# Mutating a nanobody against a HicB family antitoxin

The surface this nanobody covered was largely helical and rich in glutamate, with hydrophobic side chains among the acids and a short strand alongside. It belonged to a HicB family antitoxin from a type II toxin-antitoxin system of Gammaproteobacteria.

Target sequence: MDIQFPAVFEPQEPSGFFVRFVDIPEAITQGEDRIECEYNGAEVLSLILEEYFETEREIPRPSANVKNAHYIAPDAEIQAALLNRWAKNNLPSNGHVVIAPPPTTKECFTKAGQAMATG

Starting nanobody: EVQLVESGGGLVRAGGSLRLSCAASLRTAYLRRGALGWFRQDPGKEREFVAAIRGSDGSTSYPDSVKGRFTISKDNARNAVYLQMNNLKPEDTAVYYCAVGAIFSDDPDSYLYWGQGTQVTVSS

Computed backbone of the complex, before any changes:
């Protein structure tokens, strides 16, 4: 399971990019290259989603198929909170809601954290 | 509305130390995950980056002009940011501002909320 939100990287002068999230307008950051933009994007997304939880705002679902977007996941703590919030809204998550396990693919809910960047 | 209030400025002799404090009326999310910084400004000049700390992992950044002498820190329980300034020099004289935002950066345009500033004067 990967909860990911689309972000757009917009070139800025003299270098680098602004990073903004299509569904979450307050989630704005920047970076000098793709790796930094993705790292900072995950950080700002996690920040703003935590604020949404603190203020009990409705959390939009990620838009699908956004052209030229980089799909970025918030950290594991925020992903767990999203699943719990959406399960309470009668939208069962792929966690321990248990009736029929999905046999076709091993459950790799931690896939969003599979790569550990060194450095 | 978000308010930042700096304190701890004043007159100090060269070689001395000061600790600046910035009390924030922000939600804890920004201290836990945001960017917190200090900038300074001489009259007639642009704001100069002094220090930043990333709330999520505590990473810090400093320009060469203050590296080794200044330390930024935060206290999540007190909702506060600090700047410890050691071995102060006359060229450190300026109005010091704290700022917070979402972007860990040395660019003042990346910061959303600013304090009113506190004067630091370093005499020879």
């Amino acid at each position: 399971m990967d909860i990911q939100f689309p972000a757009v990287f917009e070139p800025q002068e003299p270098s680098g990019f602004f990073v903004r999230f299509v569904d979450i307008p307050e989630a704005i950051t920047q970076g000098e290259d793709r790796i930094e933009c993705e790292y900072n994007g995950a950080e700002v997304l996690s920040l703003i989603l935590e604020e949404y939880f603190e203020t009990e705002r409705e959390i939009p679902r990620p838009s699908a198929n956004v052209k030229n977007a980089h799909y970025i996941a918030p950290d594991a703590e925020i992903q767990a909170a999203l699943l719990n919030r959406w399960a309470k809204n009668n939208l069962p998550s792929n966690g321990h809601v248990v009736i029929a396990p999905p046999p076709t693919t091993k459950e790799c809910f931690t896939k969003a954290g599979q790569a550990m960047a060194t450095g | 509305e978000v308010q930042l209030v700096e304190s701890g400025g004043g007159l100090v002799r060269a070689g001395g130390s000061l600790r600046l404090s910035c009390a924030a009326s922000l939600r804890t999310a920004y201290l836990r995950r945001g960017a917190l910084g200090w900038f300074r400004q001489d009259p007639g000049k642009e704001r100069e980056f002094v220090a930043a700390i990333r709330g999520s992992d505590g990473s810090t950044s400093y320009p060469d002009s203050v590296k080794g002498r200044f330390t930024i820190s935060k206290d999540n329980a007190r909702n506060a940011v600090y700047l410890q300034m050691n071995n102060l020099k006359p060229e450190d004289t300026a109005v010091y501002y704290c700022a917070v935002g979402a972007i860990f950066s040395d660019d003042p345009d990346s910061y959303l909320y600013w304090g009113q500033g506190t004067q630091v004067t370093v005499s020879s």

All structures here were modeled, so every effect on binding is a prediction rather than a measurement. Numbering runs sequentially along each chain, not by an antibody scheme.

At the start, the binder's CDR1 loop lay against the target's Leu47, Glu50, Glu51 and Glu54. CDR2 reached target Glu43, and CDR3 rested on the strand at target Thr29 and Gln30. Each mutant of the binder was compared with the baseline, the best design up to that point.

## Tyrosine 30 to lysine

This CDR1 mutation was predicted to be deleterious, and the baseline stayed. The binder's Tyr30 had packed against target Leu47, whereas the mutant could not be placed with confidence. Lysine might seem suited to an acidic surface, but its slim, charged side chain was probably a poor cover for leucine.

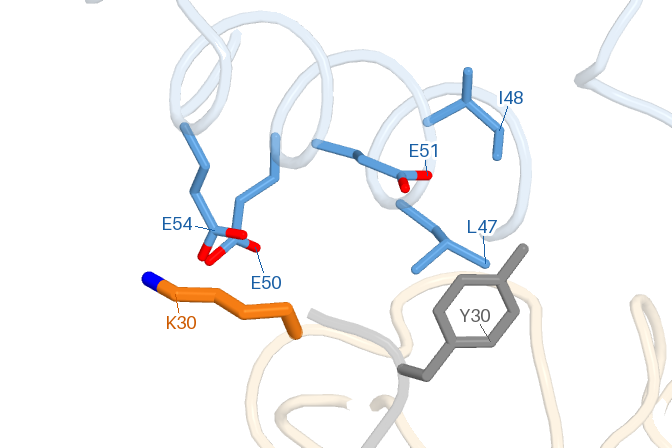
Tyrosine 30 to lysine near target Leu47 and Glu51, with the old side chain gray, the new one orange and target residues blue. Only one of the repeated predictions is pictured each time, with dashes for its possible hydrogen bonds; the description keeps to bonds found in a majority of the models.

## Tyrosine 30 to aspartate and glycine 34 to arginine

By the model, this mutant was far less likely to bind, and it was dropped. Both CDR1 positions had bordered target Leu47, the glycine only grazing it, and no reliable pose emerged afterward. Aspartate may have been repelled by nearby glutamates, or arginine may have lacked room.

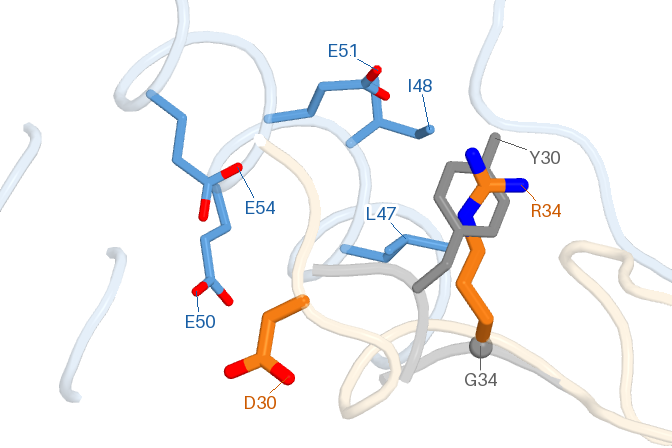
Tyrosine 30 to aspartate and glycine 34 to arginine, overlaid on the baseline pose near target Leu47 and Glu50.

## Threonine 28 to serine

Predicted affinity increased, making this the new baseline. The binder's Thr28 had hydrogen-bonded to target Glu54, while serine only brushed Glu50 and Glu54. Binder Arg27 also lost its packing against target Thr55. These thinner CDR1 contacts did not explain the gain.

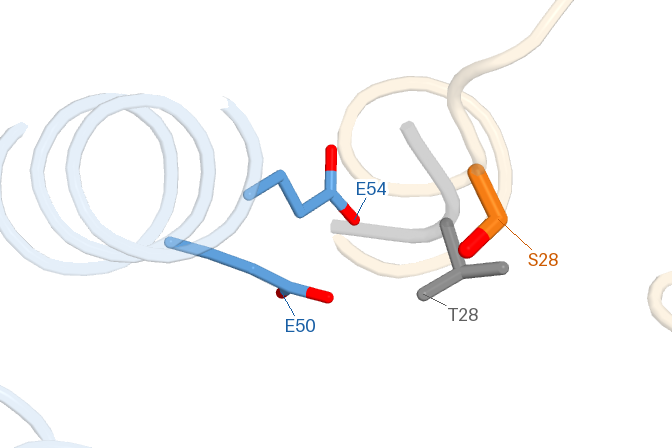
Threonine 28 to serine beside target Glu50 and Glu54, with the old binder overlaid on the new pose.

## Arginine 32 to lysine and isoleucine 103 to valine

The pair was predicted to be neutral and was not kept. In CDR1, lysine preserved arginine's salt bridge to target Glu50 and added one to Glu77, while the backbone of binder Ala29 gained a hydrogen bond to target Glu54. In CDR3, the shorter valine made only glancing contacts where isoleucine had packed against target Thr29 and Gln30. Gains and losses may have canceled.

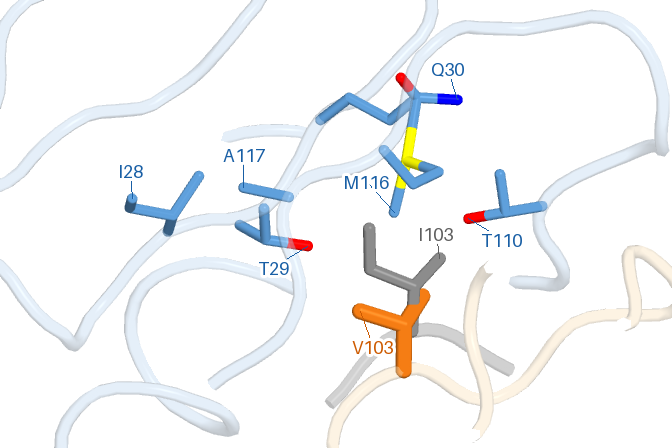
Isoleucine 103 to valine near target Ile28, Thr29 and Gln30.

## Tyrosine 30 to phenylalanine, serine 61 to threonine and phenylalanine 104 to tyrosine

These mutations were computed to be strongly unfavorable and were discarded. Of the original residues, only Tyr30 had steadily touched the target, at Leu47, and the mutant's placement was uncertain. Losing the tyrosine hydroxyl may have mattered, but so might indirect effects from CDR2 position 61 or CDR3 position 104.

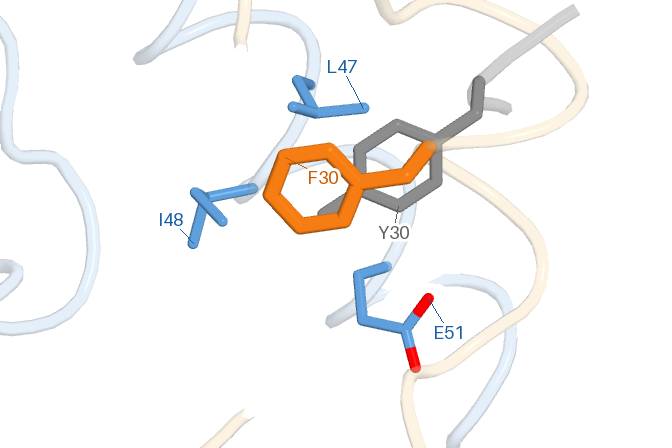
Tyrosine 30 to phenylalanine near target Leu47, Ile48 and Glu51.

## Arginine 32 to alanine

The mutant was predicted to bind much more weakly, leaving the baseline unchanged. The binder's Arg32 had formed a salt bridge with target Glu50, and with alanine there the model found no convincing pose. Given that lysine had been tolerated, a long, positively charged side chain seemed to be what this position needed.

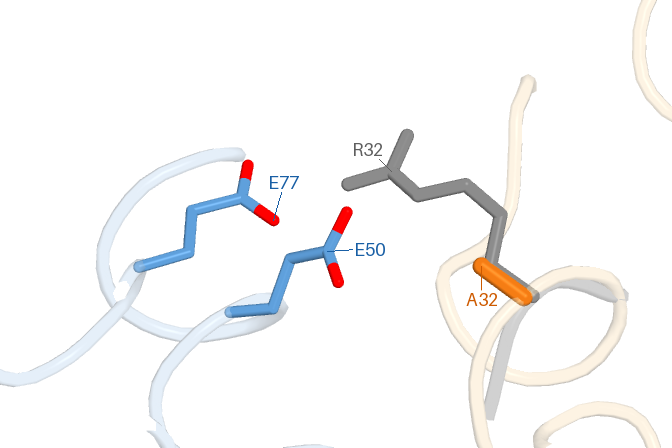
Arginine 32 to alanine, overlaid on the baseline pose near target Glu50 and Glu77.

## Arginine 54 to tyrosine, serine 56 to glycine and serine 105 to methionine

Predicted affinity decreased, so the trio was set aside. In CDR2, Arg54 had packed against target Tyr39 and Ser56 had hydrogen-bonded to target Glu43; Ser105 in CDR3 had no stable contact. The mutant's pose was unresolved. Removing a positive charge and a hydroxyl near Glu43 was a plausible cost, though no mutation was tested alone.

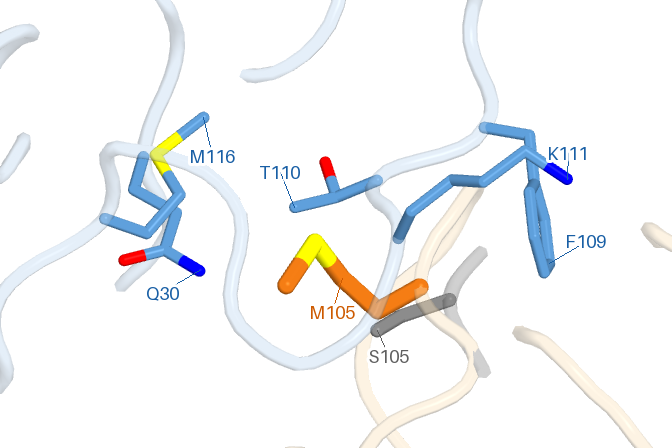
Serine 105 to methionine, overlaid on the baseline pose near target Gln30, Phe109 and Met116.

## Tyrosine 30 to tryptophan, aspartate 57 to asparagine and alanine 102 to threonine

This combination was predicted to be beneficial and became the baseline. Tryptophan kept tyrosine's packing against target Leu47 and also packed against and hydrogen-bonded to Glu51, a natural use of its broad ring and NH group. In CDR3, threonine retained alanine's contact with target Val44 and added a hydrogen bond to the backbone of target Ile28.

Position 57 in CDR2 still only skimmed target Tyr39, though shedding a negative charge may have helped. Elsewhere, binder Arg27 gained packing against target Glu54, and binder Arg33 lost its packing against Glu50. Credit could not be divided among the mutations.

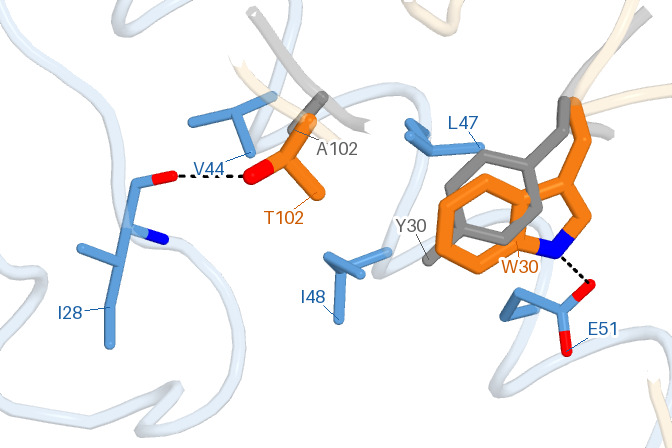
Alanine 102 to threonine and tyrosine 30 to tryptophan among target Ile28, Val44, Leu47 and Glu51.

## Arginine 27 to glutamine and isoleucine 103 to asparagine

Together, these were computed to be favorable and were carried forward. Glutamine gave up arginine's salt bridge to target Glu51 but kept packing against Glu51 and Glu54 and reached Thr55. The binder's neighboring Ser28 and Ala29 gained hydrogen bonds to target Glu54.

Asparagine exchanged isoleucine's packing on the target strand for a hydrogen bond to target Asn40, while binder Arg54 lost its own bond to that residue. A better-seated CDR1 may have outweighed the lost salt bridge.

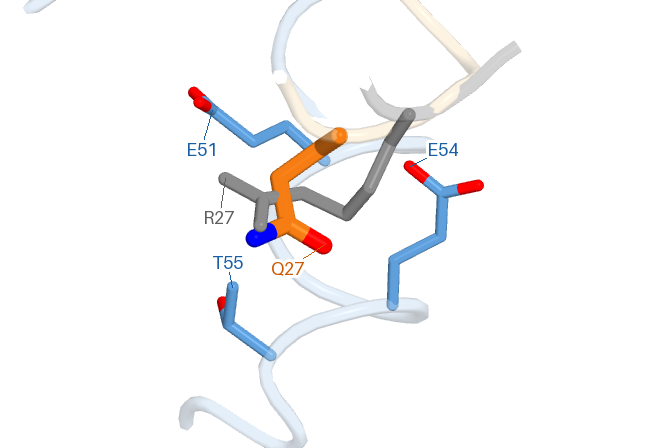
Arginine 27 to glutamine beside target Glu51, Glu54 and Thr55.

## Glycine 34 to alanine, serine 56 to threonine and asparagine 103 to arginine

The model rated this mutant far less likely to bind, and it went no further. Binder Gly34 had sat at the edge of target Leu47, while Ser56 and Asn103 had hydrogen-bonded to target Glu43 and Asn40, respectively. No trustworthy pose remained. Every replacement was larger, so crowding was one possible cause.

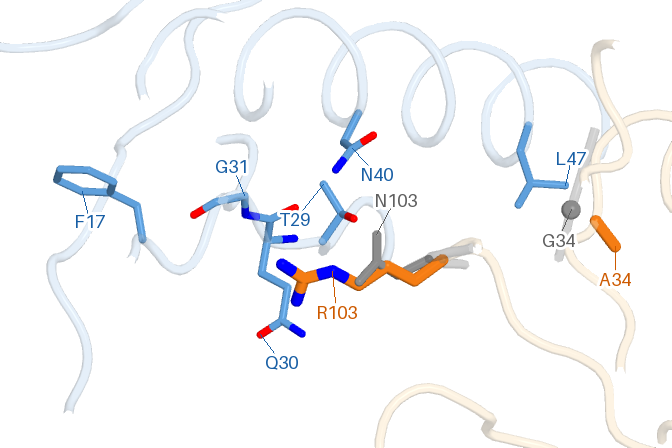
Asparagine 103 to arginine and glycine 34 to alanine, overlaid on the baseline pose near target Gln30, Asn40 and Leu47.

## Arginine 32 to lysine, serine 61 to tyrosine and aspartate 107 to asparagine

Predicted to bind more tightly, this mutant took over as the baseline. Arginine had formed salt bridges with target Glu50 and Glu54; lysine paired with Glu50 and Glu77. The backbone of binder Thr102 also gained a hydrogen bond to target Thr29.

Binder positions 61 and 107 had no lasting target contact before or after, although removing aspartate's charge may have eased repulsion. Lysine had earlier been part of a neutral pair, so it could not claim the gain alone.

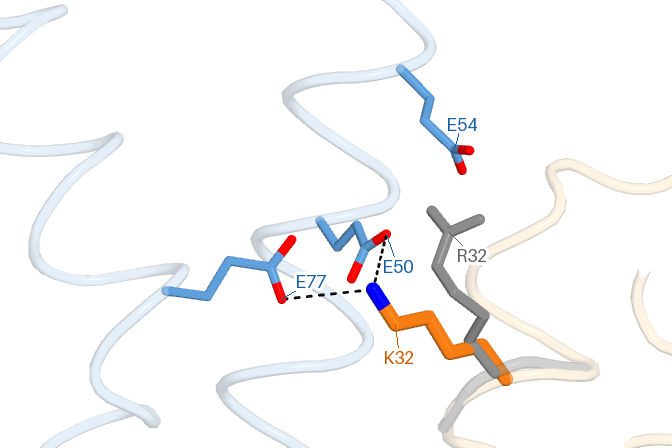
Arginine 32 to lysine among target Glu50, Glu54 and Glu77.

## Arginine 33 to phenylalanine and asparagine 103 to tyrosine

Predicted affinity decreased sharply, and the baseline held. In CDR1, Arg33 had packed against target Ser46, Leu47, Glu50 and Ile78 and formed salt bridges with Glu50, Asp75 and Glu77. Binder Asn103 by now hydrogen-bonded to target Thr29 and the Gln30 backbone. The mutant could not be positioned reliably, perhaps because phenylalanine offered that acidic cluster no countercharge.

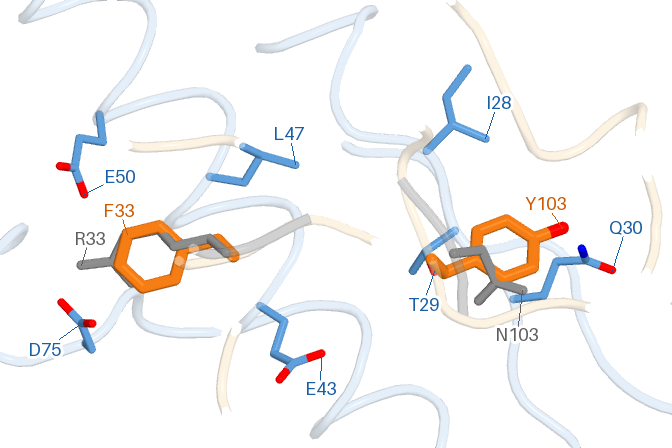
Arginine 33 to phenylalanine and asparagine 103 to tyrosine, overlaid on the baseline pose near target Thr29, Gln30, Glu50 and Asp75.

## Serine 28 to glycine, arginine 54 to lysine and asparagine 57 to serine

This set was predicted to be strongly deleterious and was not adopted. Glycine kept the backbone hydrogen bond to target Glu54 but lost serine's side-chain bond. Lysine still packed against target Glu43, without arginine's salt bridge. Serine at position 57 traded a faint contact with target Tyr39 for a hydrogen bond to target Glu107, and binder Thr102 lost its backbone bond to target Thr29. The polar losses, spread across the loops, probably outweighed that gain.

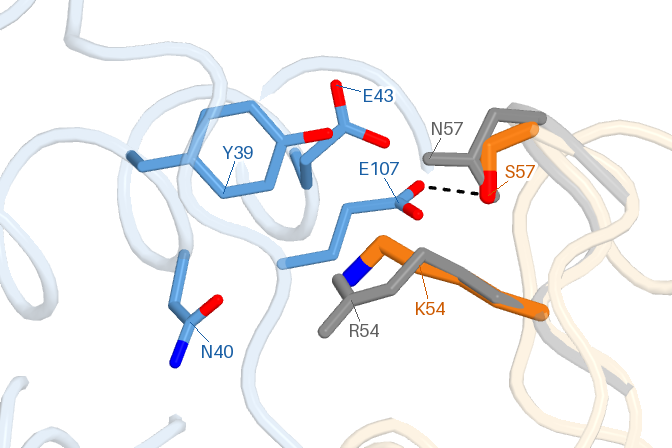
Arginine 54 to lysine and asparagine 57 to serine near target Tyr39, Glu43 and Glu107, with the old binder overlaid on the new pose.

## Arginine 33 to serine, glycine 34 to valine and threonine 102 to aspartate

The computed effect was highly unfavorable, so the baseline remained. No dependable pose was found. Serine could hardly replace arginine's reach to target Glu50, Asp75 and Glu77, and valine added bulk beside target Leu47. Aspartate put a charge where threonine had packed against target Val44 and bonded to the strand. Any of these could have been responsible.

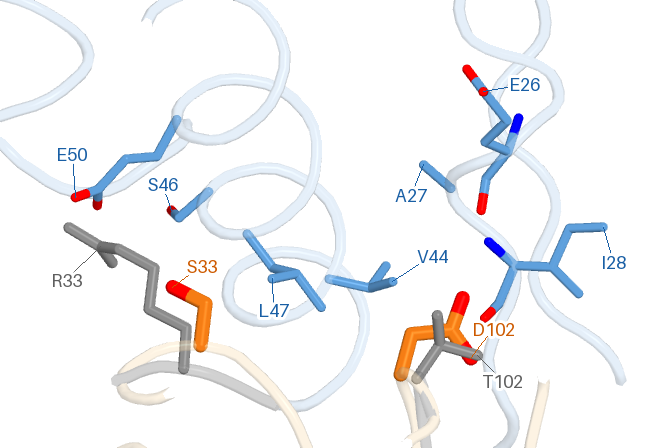
Arginine 33 to serine and threonine 102 to aspartate, overlaid on the baseline pose near target Ile28, Val44 and Glu50.

## Alanine 29 to histidine, threonine 102 to tyrosine and asparagine 103 to tryptophan

This mutant was predicted to bind far more weakly and was left behind. Histidine packed broadly along the target helix and hydrogen-bonded to Glu51, but lacked alanine's backbone bond to Glu54. Tyrosine packed against target Val44 and Ile48 and bonded to the Glu26 backbone, while tryptophan lay on target Ile28, Thr29 and Gln30. Both replaced residues that had hydrogen-bonded to that strand.

The pose shifted: binder Gln27 lost its packing against target Glu51 and Thr55, and binder Ser28 lost its backbone bond to target Glu54. The larger rings may have displaced the loops.

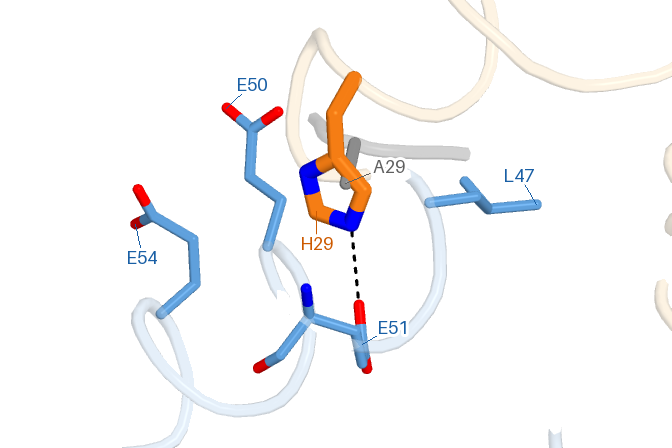
Alanine 29 to histidine near target Leu47, Glu50, Glu51 and Glu54.

## What the target wanted

The best design was the baseline established by arginine 32 to lysine, serine 61 to tyrosine and aspartate 107 to asparagine. It also carried Gln27, Ser28, Trp30, Asn57, Thr102 and Asn103. Its interface was modeled confidently, and it was far more likely to bind than the starting nanobody, by the model.

Final nanobody: EVQLVESGGGLVRAGGSLRLSCAASLQSAWLKRGALGWFRQDPGKEREFVAAIRGSNGSTYYPDSVKGRFTISKDNARNAVYLQMNNLKPEDTAVYYCAVGTNFSDNPDSYLYWGQGTQVTVSS

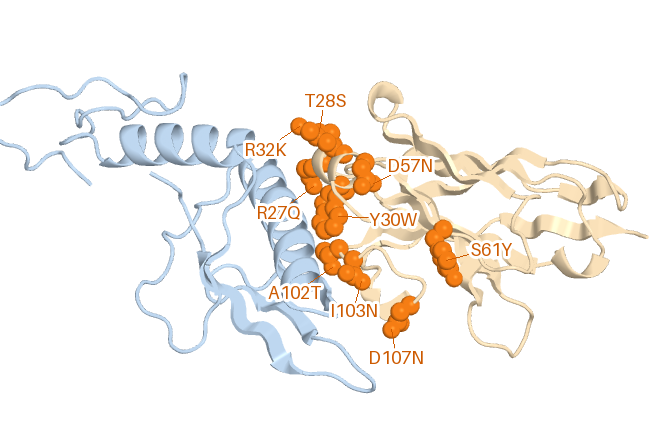
The final complex, with the target pale blue, the binder pale orange and side chains that differ from the start as orange spheres.

The predictions favored positive charge at particular sites: binder Lys32 and Arg33 against the target's Glu50, Asp75 and Glu77 cluster, and binder Arg54, beside the hydroxyl of Ser56, against target Glu43. They favored tryptophan at binder position 30, over target Leu47, Ile48 and Glu51, with glutamine at 27 and small residues at 28 and 29 around target Glu54. In CDR3, compact polar residues at 102 and 103 hydrogen-bonded to the target's Ile28 to Gln30 strand, joined by binder Ser110.

The clearest things to avoid, by the model, were lysine at binder position 30 and loss of the positive side chain at 32. Replacing Arg33 or Arg54, enlarging Gly34, and putting bulky residues at 29, 102 or 103 also accompanied weaker predicted binding, though only in combined mutants.